# Fitting a nanobody to the helical face of a DUF2188 protein

The surface this nanobody covers is mostly one side of a helix, hydrophobic at one end and polar at the other, with a strand and a loop alongside. It belongs to a DUF2188 domain-containing protein from Cupriavidus.

Target sequence: MTAPNIHVVLTAHNGWAVEVEGTDGATSHYPSLLEAVAAGEQKARLDGVELFIHGEDGAVRRHHDFRAKD

Starting nanobody: QVQLVESGGGMVQPGGSLRLSCAASGFTFSRYMMSWVRRAPGKGPEWVSYIDSGGDLTDYADSVKGRFTISRDNAKNTLYLQMNSLKPEDTALYYCARVIAADGKLAFDIWGQGTQVTVSS

Predicted starting complex, target first:
């Protein structure tokens, strides 16, 4: 079983959120893209999943693969 | 043993350039956001720049924007800081630091020993 992937997205208030893929509510909010990316990277690393970083237009701009090999 | 080792510091005239390097070992470097932090004589730490794990997303303190460039080579486990147009106020001990997220903010859990940069007229 694999944990859900992680997304970093722009929010309506010019902040950024870290969202858990396949859920409707597990978000944390950050004032800057770099803070959201640091949090998203950390969660994806701990969970061993992929991180998708979205631009202001909603398109995935960056993808980081934290799936560890045992 | 997690380790960060800075190098490339030295004495330089105002307007000069230096390139700092930071060699990482003991952890999967490509999975961590990294930072340069400096400490001027008699002052506390001042962050200089951040770079995401992939090397594509960067940010800089206002005091160095346009003059400093952070980069990384994940194949060589090395972080860089290209410093151009150096000023006396850039004189400091420069540290490489591994970034973590703590309480919704950036924090540093691993530091190097630092490399001295001295800019004197």
């Amino acid at each position: 079983m694999t944990a859900p992937n992680i997304h970093v997205v722009l929010t309506a208030h010019n902040g950024w959120a870290v969202e858990v893929e396949g859920t409707d509510g597990a978000t944390s909010h950050y004032p800057s893209l770099l803070e959201a990316v640091a949090a998203g990277e950390q969660k994806a690393r701990l969970d061993g999943v992929e991180l998708f970083i979205h631009g202001e237009d909603g398109a995935v701009r960056r993808h980081h693969d934290f799936r560890a090999k045992d | 043993q997690v380790q960060l080792v800075e190098s490339g510091g030295g004495m330089v005239q105002p307007g000069g350039s230096l390139r700092l390097s930071c060699a990482a070992s003991g952890f999967t470097f490509s999975r961590y956001m990294m930072s340069w932090v400096r400490r001027a004589p008699g002052k506390g730490p001042e962050w200089v720049s951040y770079i995401d794990s992939g090397g594509d997303l960067t940010d800089y303190a206002d005091s160095v924007k346009g003059r400093f460039t952070i980069s990384r080579d994940n194949a060589k486990n090395t972080l860089y800081l290209q410093m151009n147009s150096l000023k006396p106020e850039d004189t400091a001990l420069y540290y490489c630091a591994r970034v973590i997220a703590a309480d919704g903010k950036l924090a540093f859990d691993i530091w190097g020993q630092g490399t001295q940069v001295t800019v004197s007229s």

Numbering is sequential along each chain, not by an antibody scheme. All structures and outcomes here are computed predictions, not measurements. Each variant is built on the best design so far, the incumbent, and compared with it.

## 1. A101Y

With A101Y in CDR3, predicted binding is essentially unchanged. Binder Ala101 rests against target Ala38 and Ala39 and makes a backbone hydrogen bond with Gln42. Tyrosine keeps these and reaches target Tyr30 and Glu35, to no evident benefit, so alanine stays.

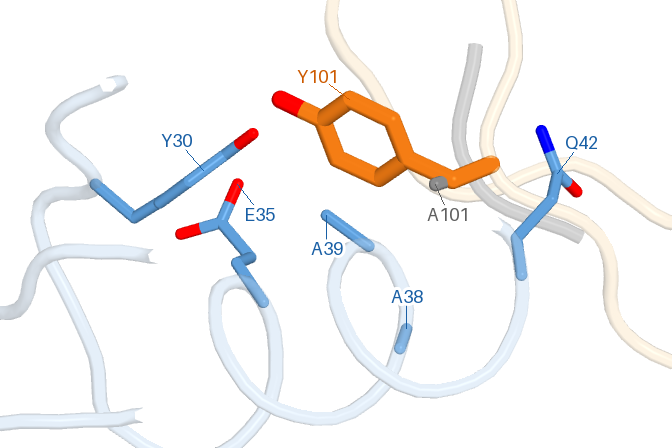
A101Y, old side chain gray and new orange, with target Tyr30, Glu35, Ala38, Ala39 and Gln42 in blue. Here and below, any dashes link polar atoms that lie close in one sampled model; a bond that most other predictions lack is treated as absent in the text.

## 2. A101S

A101S comes out ahead in the prediction and becomes the incumbent. Serine meets the same target residues as alanine, so the contacts do not explain the gain. A small polar group may simply suit this spot.

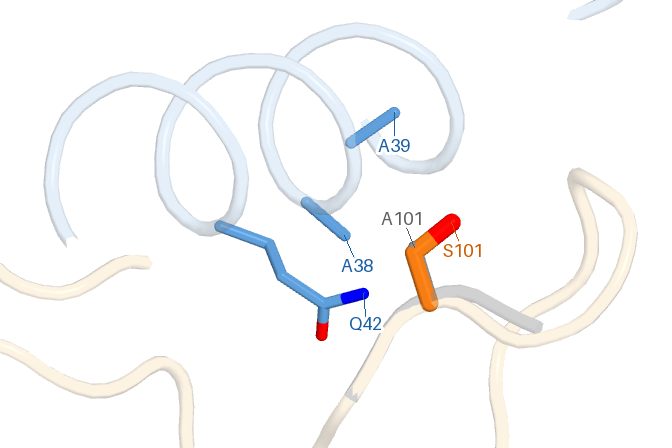
A101S with target Ala38, Ala39 and Gln42.

## 3. S53H and I100R

Pairing S53H in CDR2 with I100R in CDR3 greatly reduces predicted binding. In the incumbent, Ser53 hydrogen-bonds to target Glu41, while Ile100 only grazes target Gln42. The variant cannot be placed reliably, and either larger side chain could be responsible.

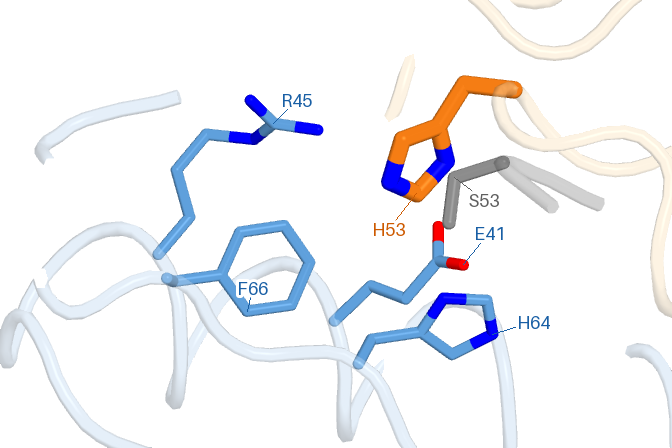
S53H with target Glu41, Arg45, His64 and Phe66.

## 4. S53M and D56Y

The CDR2 changes S53M and D56Y come out far behind in the prediction. Methionine lies against target Glu41, His64 and Phe66 but loses serine's hydrogen bonds, a plausible cost. Tyrosine touches target Arg62 as aspartate does. Binder Arg31 also loses its bond to the backbone of target Phe66.

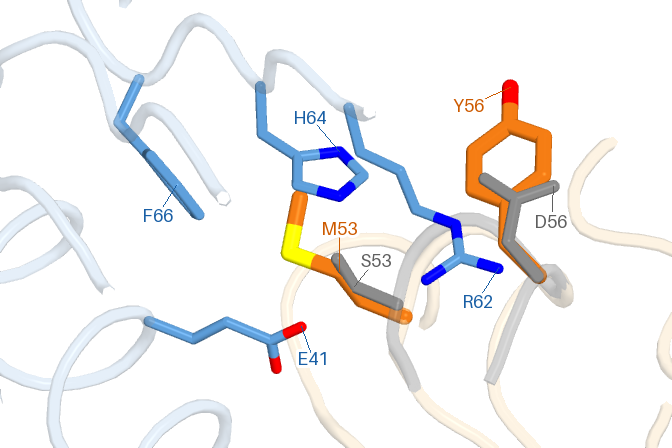
S53M and D56Y with target Glu41, Arg62, His64 and Phe66.

## 5. S101F and K105S

With S101F and K105S in CDR3, predicted binding is reduced. Phenylalanine keeps serine's contacts and adds packing against target Tyr30 and Gln42. Target Glu35, however, loses both the light touch of binder Lys105 and the packing of binder Leu106. That may outweigh the additions, though neither change is isolated.

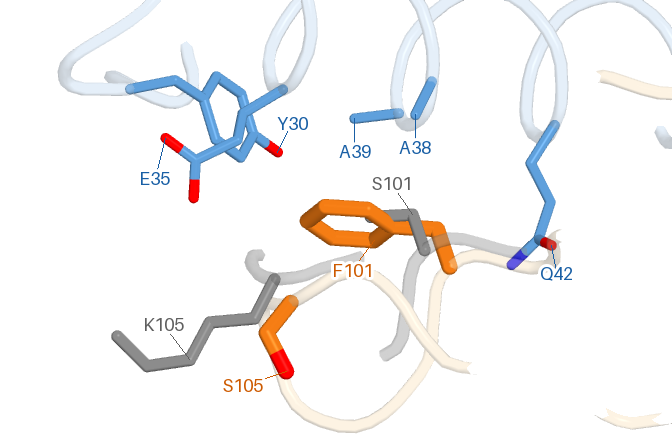
S101F and K105S with target Tyr30, Glu35, Ala38, Ala39 and Gln42.

## 6. S53Y, L57E and K105N

Together, S53Y, L57E and K105N reduce predicted binding sharply, leaving no dependable model of the complex. Tyrosine replaces the small partner of target Glu41, and glutamate puts a charge where leucine covers target Leu33, Leu34 and Val37. Both seem costlier than losing lysine's marginal contact with target Glu35.

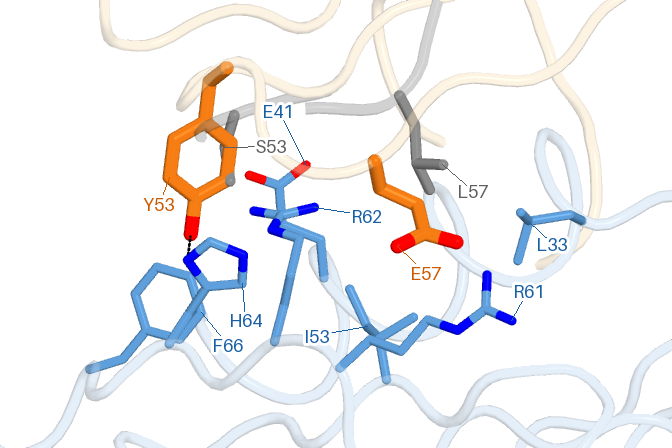
L57E and S53Y with target Leu33, Glu41, Ile53, Arg62, His64 and Phe66.

## 7. D52W and D56G

D52W with D56G improves predicted binding, and both CDR2 changes are kept. Binder Asp52 sits near target Glu41, like charge beside like. Tryptophan instead hydrogen-bonds to that glutamate and spans target Val37 on the helix and Leu51, Ile53, Arg62 and His64 on the strands. Gly56 trades packing on target Arg62 for a backbone hydrogen bond.

Nearby contacts rearrange: among other shifts, binder Arg31 gains a salt bridge with target Asp70, and binder Ser53 a hydrogen bond to target His64. Relieving repulsion and burying hydrophobic surface probably help, but the credit belongs to the pair.

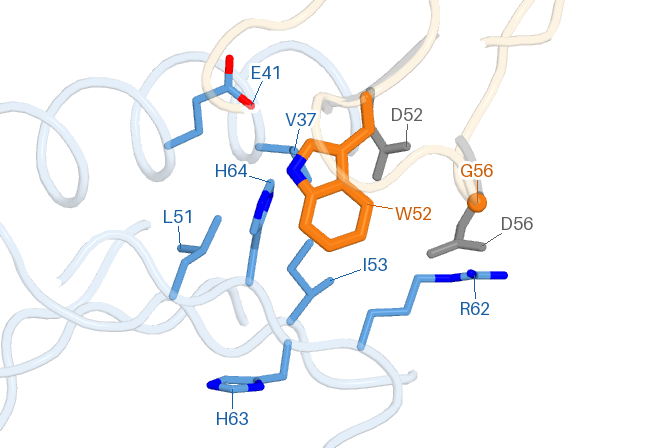
D52W and D56G with target Val37, Glu41, Leu51, Ile53, Arg62 and His64.

## 8. Y32W and D59Y

The variant carrying Y32W and D59Y comes out ahead in the prediction and takes over as incumbent. Each position keeps its partner: target Arg45 for Trp32 in CDR1, target Leu34 for Tyr59 in CDR2. Binder Met33 and Tyr50 also settle against that leucine, although some contacts go, including the salt bridge to target Asp70. A broader ring may suit the arginine, and an uncharged one the leucine.

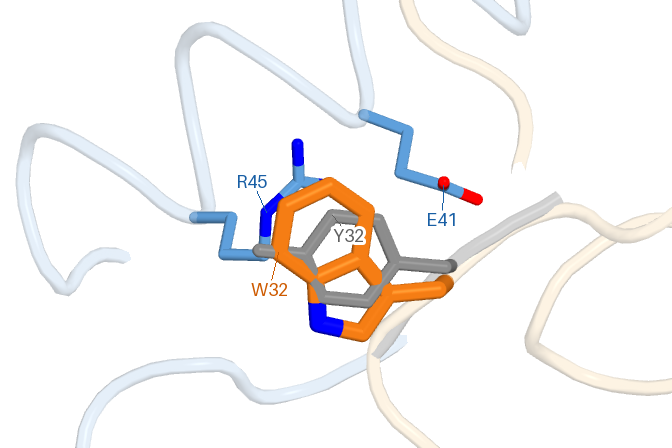
Y32W with target Glu41 and Arg45.

## 9. W32N

On its own, W32N reduces predicted binding. Tryptophan lies against target Arg45, whereas asparagine only brushes it and Glu41. Binder Leu106 recovers contact with target Glu35 without making up the difference, which suggests that the ring's packing matters.

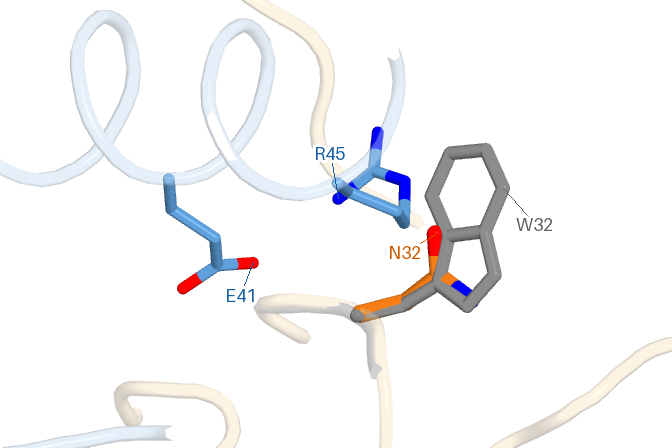
W32N with target Glu41 and Arg45.

## 10. W52Y, G54L and Y59W

With W52Y, G54L and Y59W, predicted binding is improved, and all three CDR2 changes carry forward. Tyr52 retains target Val37, Ile53 and Arg62 but gives up some strand contacts and the hydrogen bond to Glu41. Leu54 covers target His64, which glycine hardly reaches, and Trp59 extends from target Leu34 to Leu33 and Val37. Wider hydrophobic coverage may more than repay the smaller ring at position 52.

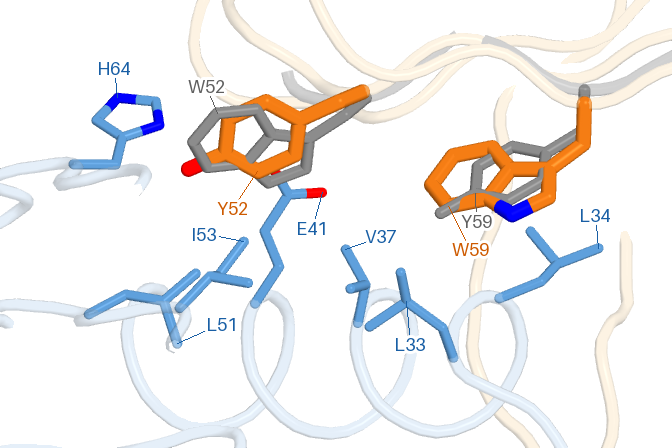
W52Y and Y59W with target Leu33, Leu34, Val37, Glu41, Leu51, Ile53 and His64.

## 11. S53N

S53N falls far behind in the prediction. The incumbent's serine hydrogen-bonds to target Glu41 and His64; with asparagine, no reliable placement emerges. Since asparagine can also form hydrogen bonds, the site probably depends on serine's size and geometry.

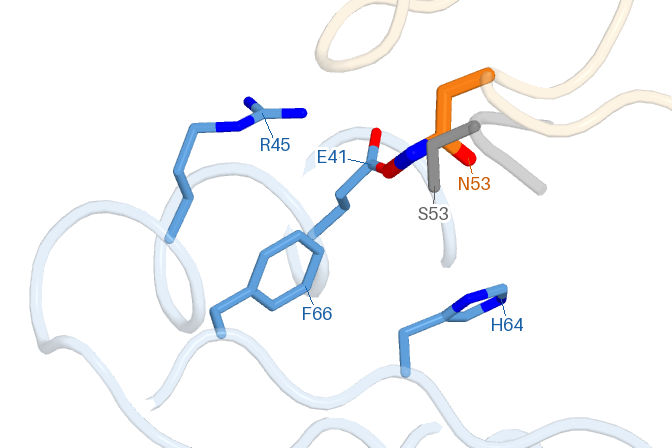
S53N with target Glu41, Arg45, His64 and Phe66.

## 12. S53K

With S53K, predicted binding is greatly reduced. Lysine might seem a natural partner for target Glu41, yet the nanobody docks differently, with Lys53 forming a salt bridge to target Glu19 and hydrogen bonds to the backbone of Val20 and Thr23. The long side chain probably does not fit serine's site.

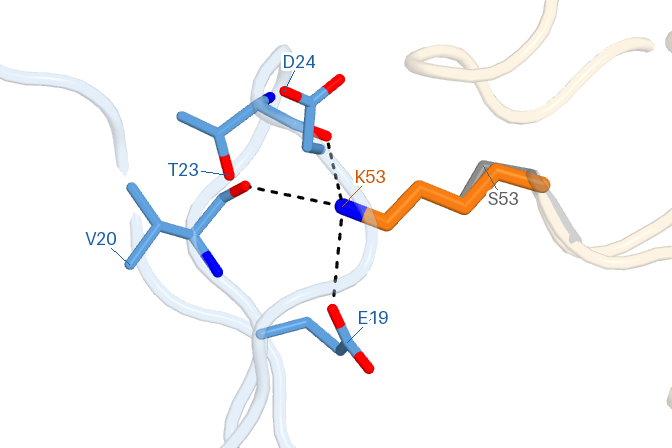
S53K with target Glu19, Val20, Thr23 and Asp24, the old binder overlaid on the new pose.

## 13. W32D and G104H

W32D plus G104H lands far behind in the prediction. Asp32 replaces ring packing with a salt bridge to target Arg45, and His104 in CDR3 leans on target Tyr30, which glycine only skims. Both contacts look reasonable, but the nanobody shifts, perhaps at the expense of its overall fit.

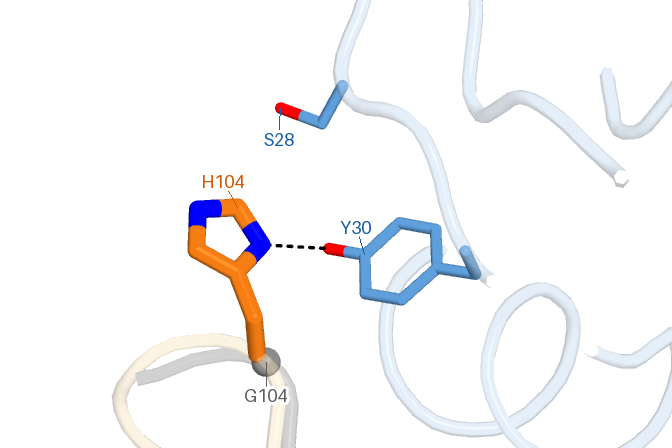
G104H with target Ser28 and Tyr30.

## 14. K105G

K105G leaves predicted binding about level, so the incumbent stays. Lysine and glycine alike scarcely reach target Glu35, suggesting that this side chain contributes little. Binder Ser101 and Leu106 gain contact with target Ala38, without clear benefit.

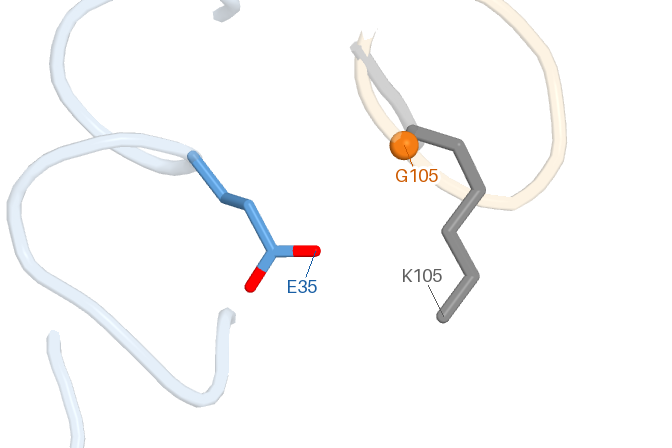
K105G with target Glu35.

## 15. Y50D and L106M

Combining Y50D in CDR2 with L106M in CDR3 reduces predicted binding severely and gives no trustworthy pose. Both original residues touch target Leu34, and the leucine also meets target Glu35. A charge beside the hydrophobic patch is the likelier culprit, though methionine may contribute.

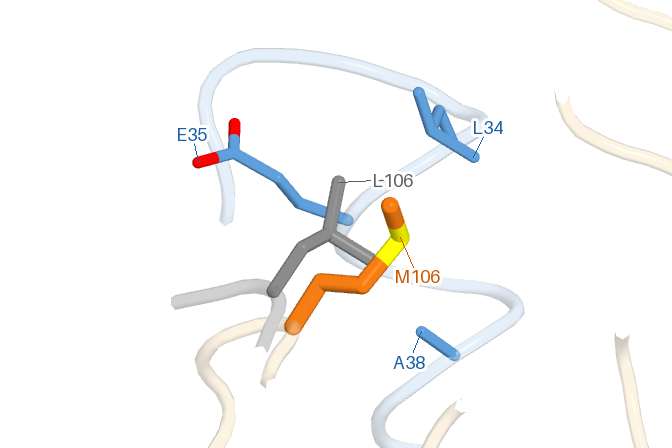
L106M with target Leu34, Glu35 and Ala38, the variant overlaid on the earlier pose.

## 16. W32Y and W59D

W32Y with W59D comes out far behind in the prediction. The nanobody shifts, neither new residue holds a steady contact, and binder Met33, Tyr50 and Leu106 lose packing at target Val37 or Leu34. Earlier incumbents tolerate Tyr32, so suspicion falls on the aspartate facing the hydrophobic patch.

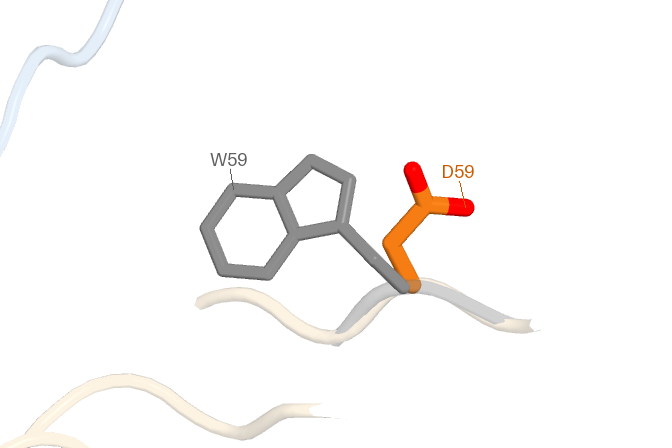
W59D, the old binder overlaid on the new pose, with no target residue near enough to draw.

## What this target wants from a binder

The best design is variant 10, far ahead of the start in predicted binding and with a confidently modelled interface. It carries Y32W, D52Y, G54L, D56G, D59W and A101S.

Final nanobody: QVQLVESGGGMVQPGGSLRLSCAASGFTFSRWMMSWVRRAPGKGPEWVSYIYSLGGLTWYADSVKGRFTISRDNAKNTLYLQMNSLKPEDTALYYCARVISADGKLAFDIWGQGTQVTVSS

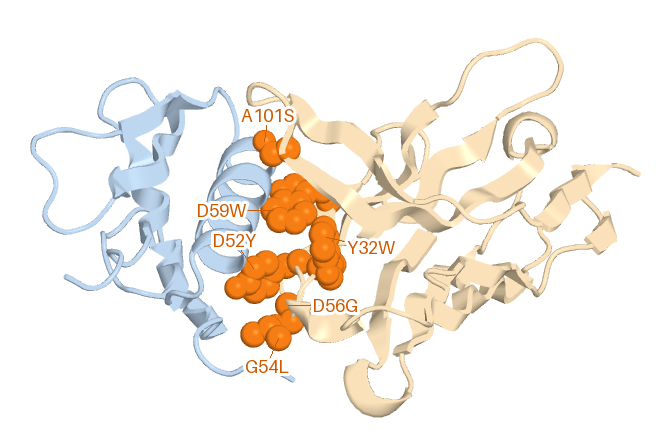
The final complex, target pale blue and binder pale orange, with side chains that differ from the start as orange spheres.

The predictions favor hydrophobic and aromatic cover for target Leu33, Leu34 and Val37, shared among binder Met33, Tyr50, Tyr52, Trp59 and Leu106. Over the strands, binder Tyr52 reaches target Ile53 and Arg62, binder Leu54 covers target His64, and binder Gly56 makes a backbone hydrogen bond with that arginine.

At the helix's polar end, they favor a broad ring at binder position 32, joining binder Arg31 against target Arg45, and serines at positions 53 and 101, meeting target Glu41 and Gln42 respectively. Ser53 appears especially constrained, since every variant replacing it falls far behind.

They argue against enlarging that serine, removing the ring at position 32, or placing acidic side chains beside target Glu41 or the hydrophobic patch, although the evidence on charge comes from combined changes. Extra contacts alone, as with rings at position 101, do not ensure better predicted binding.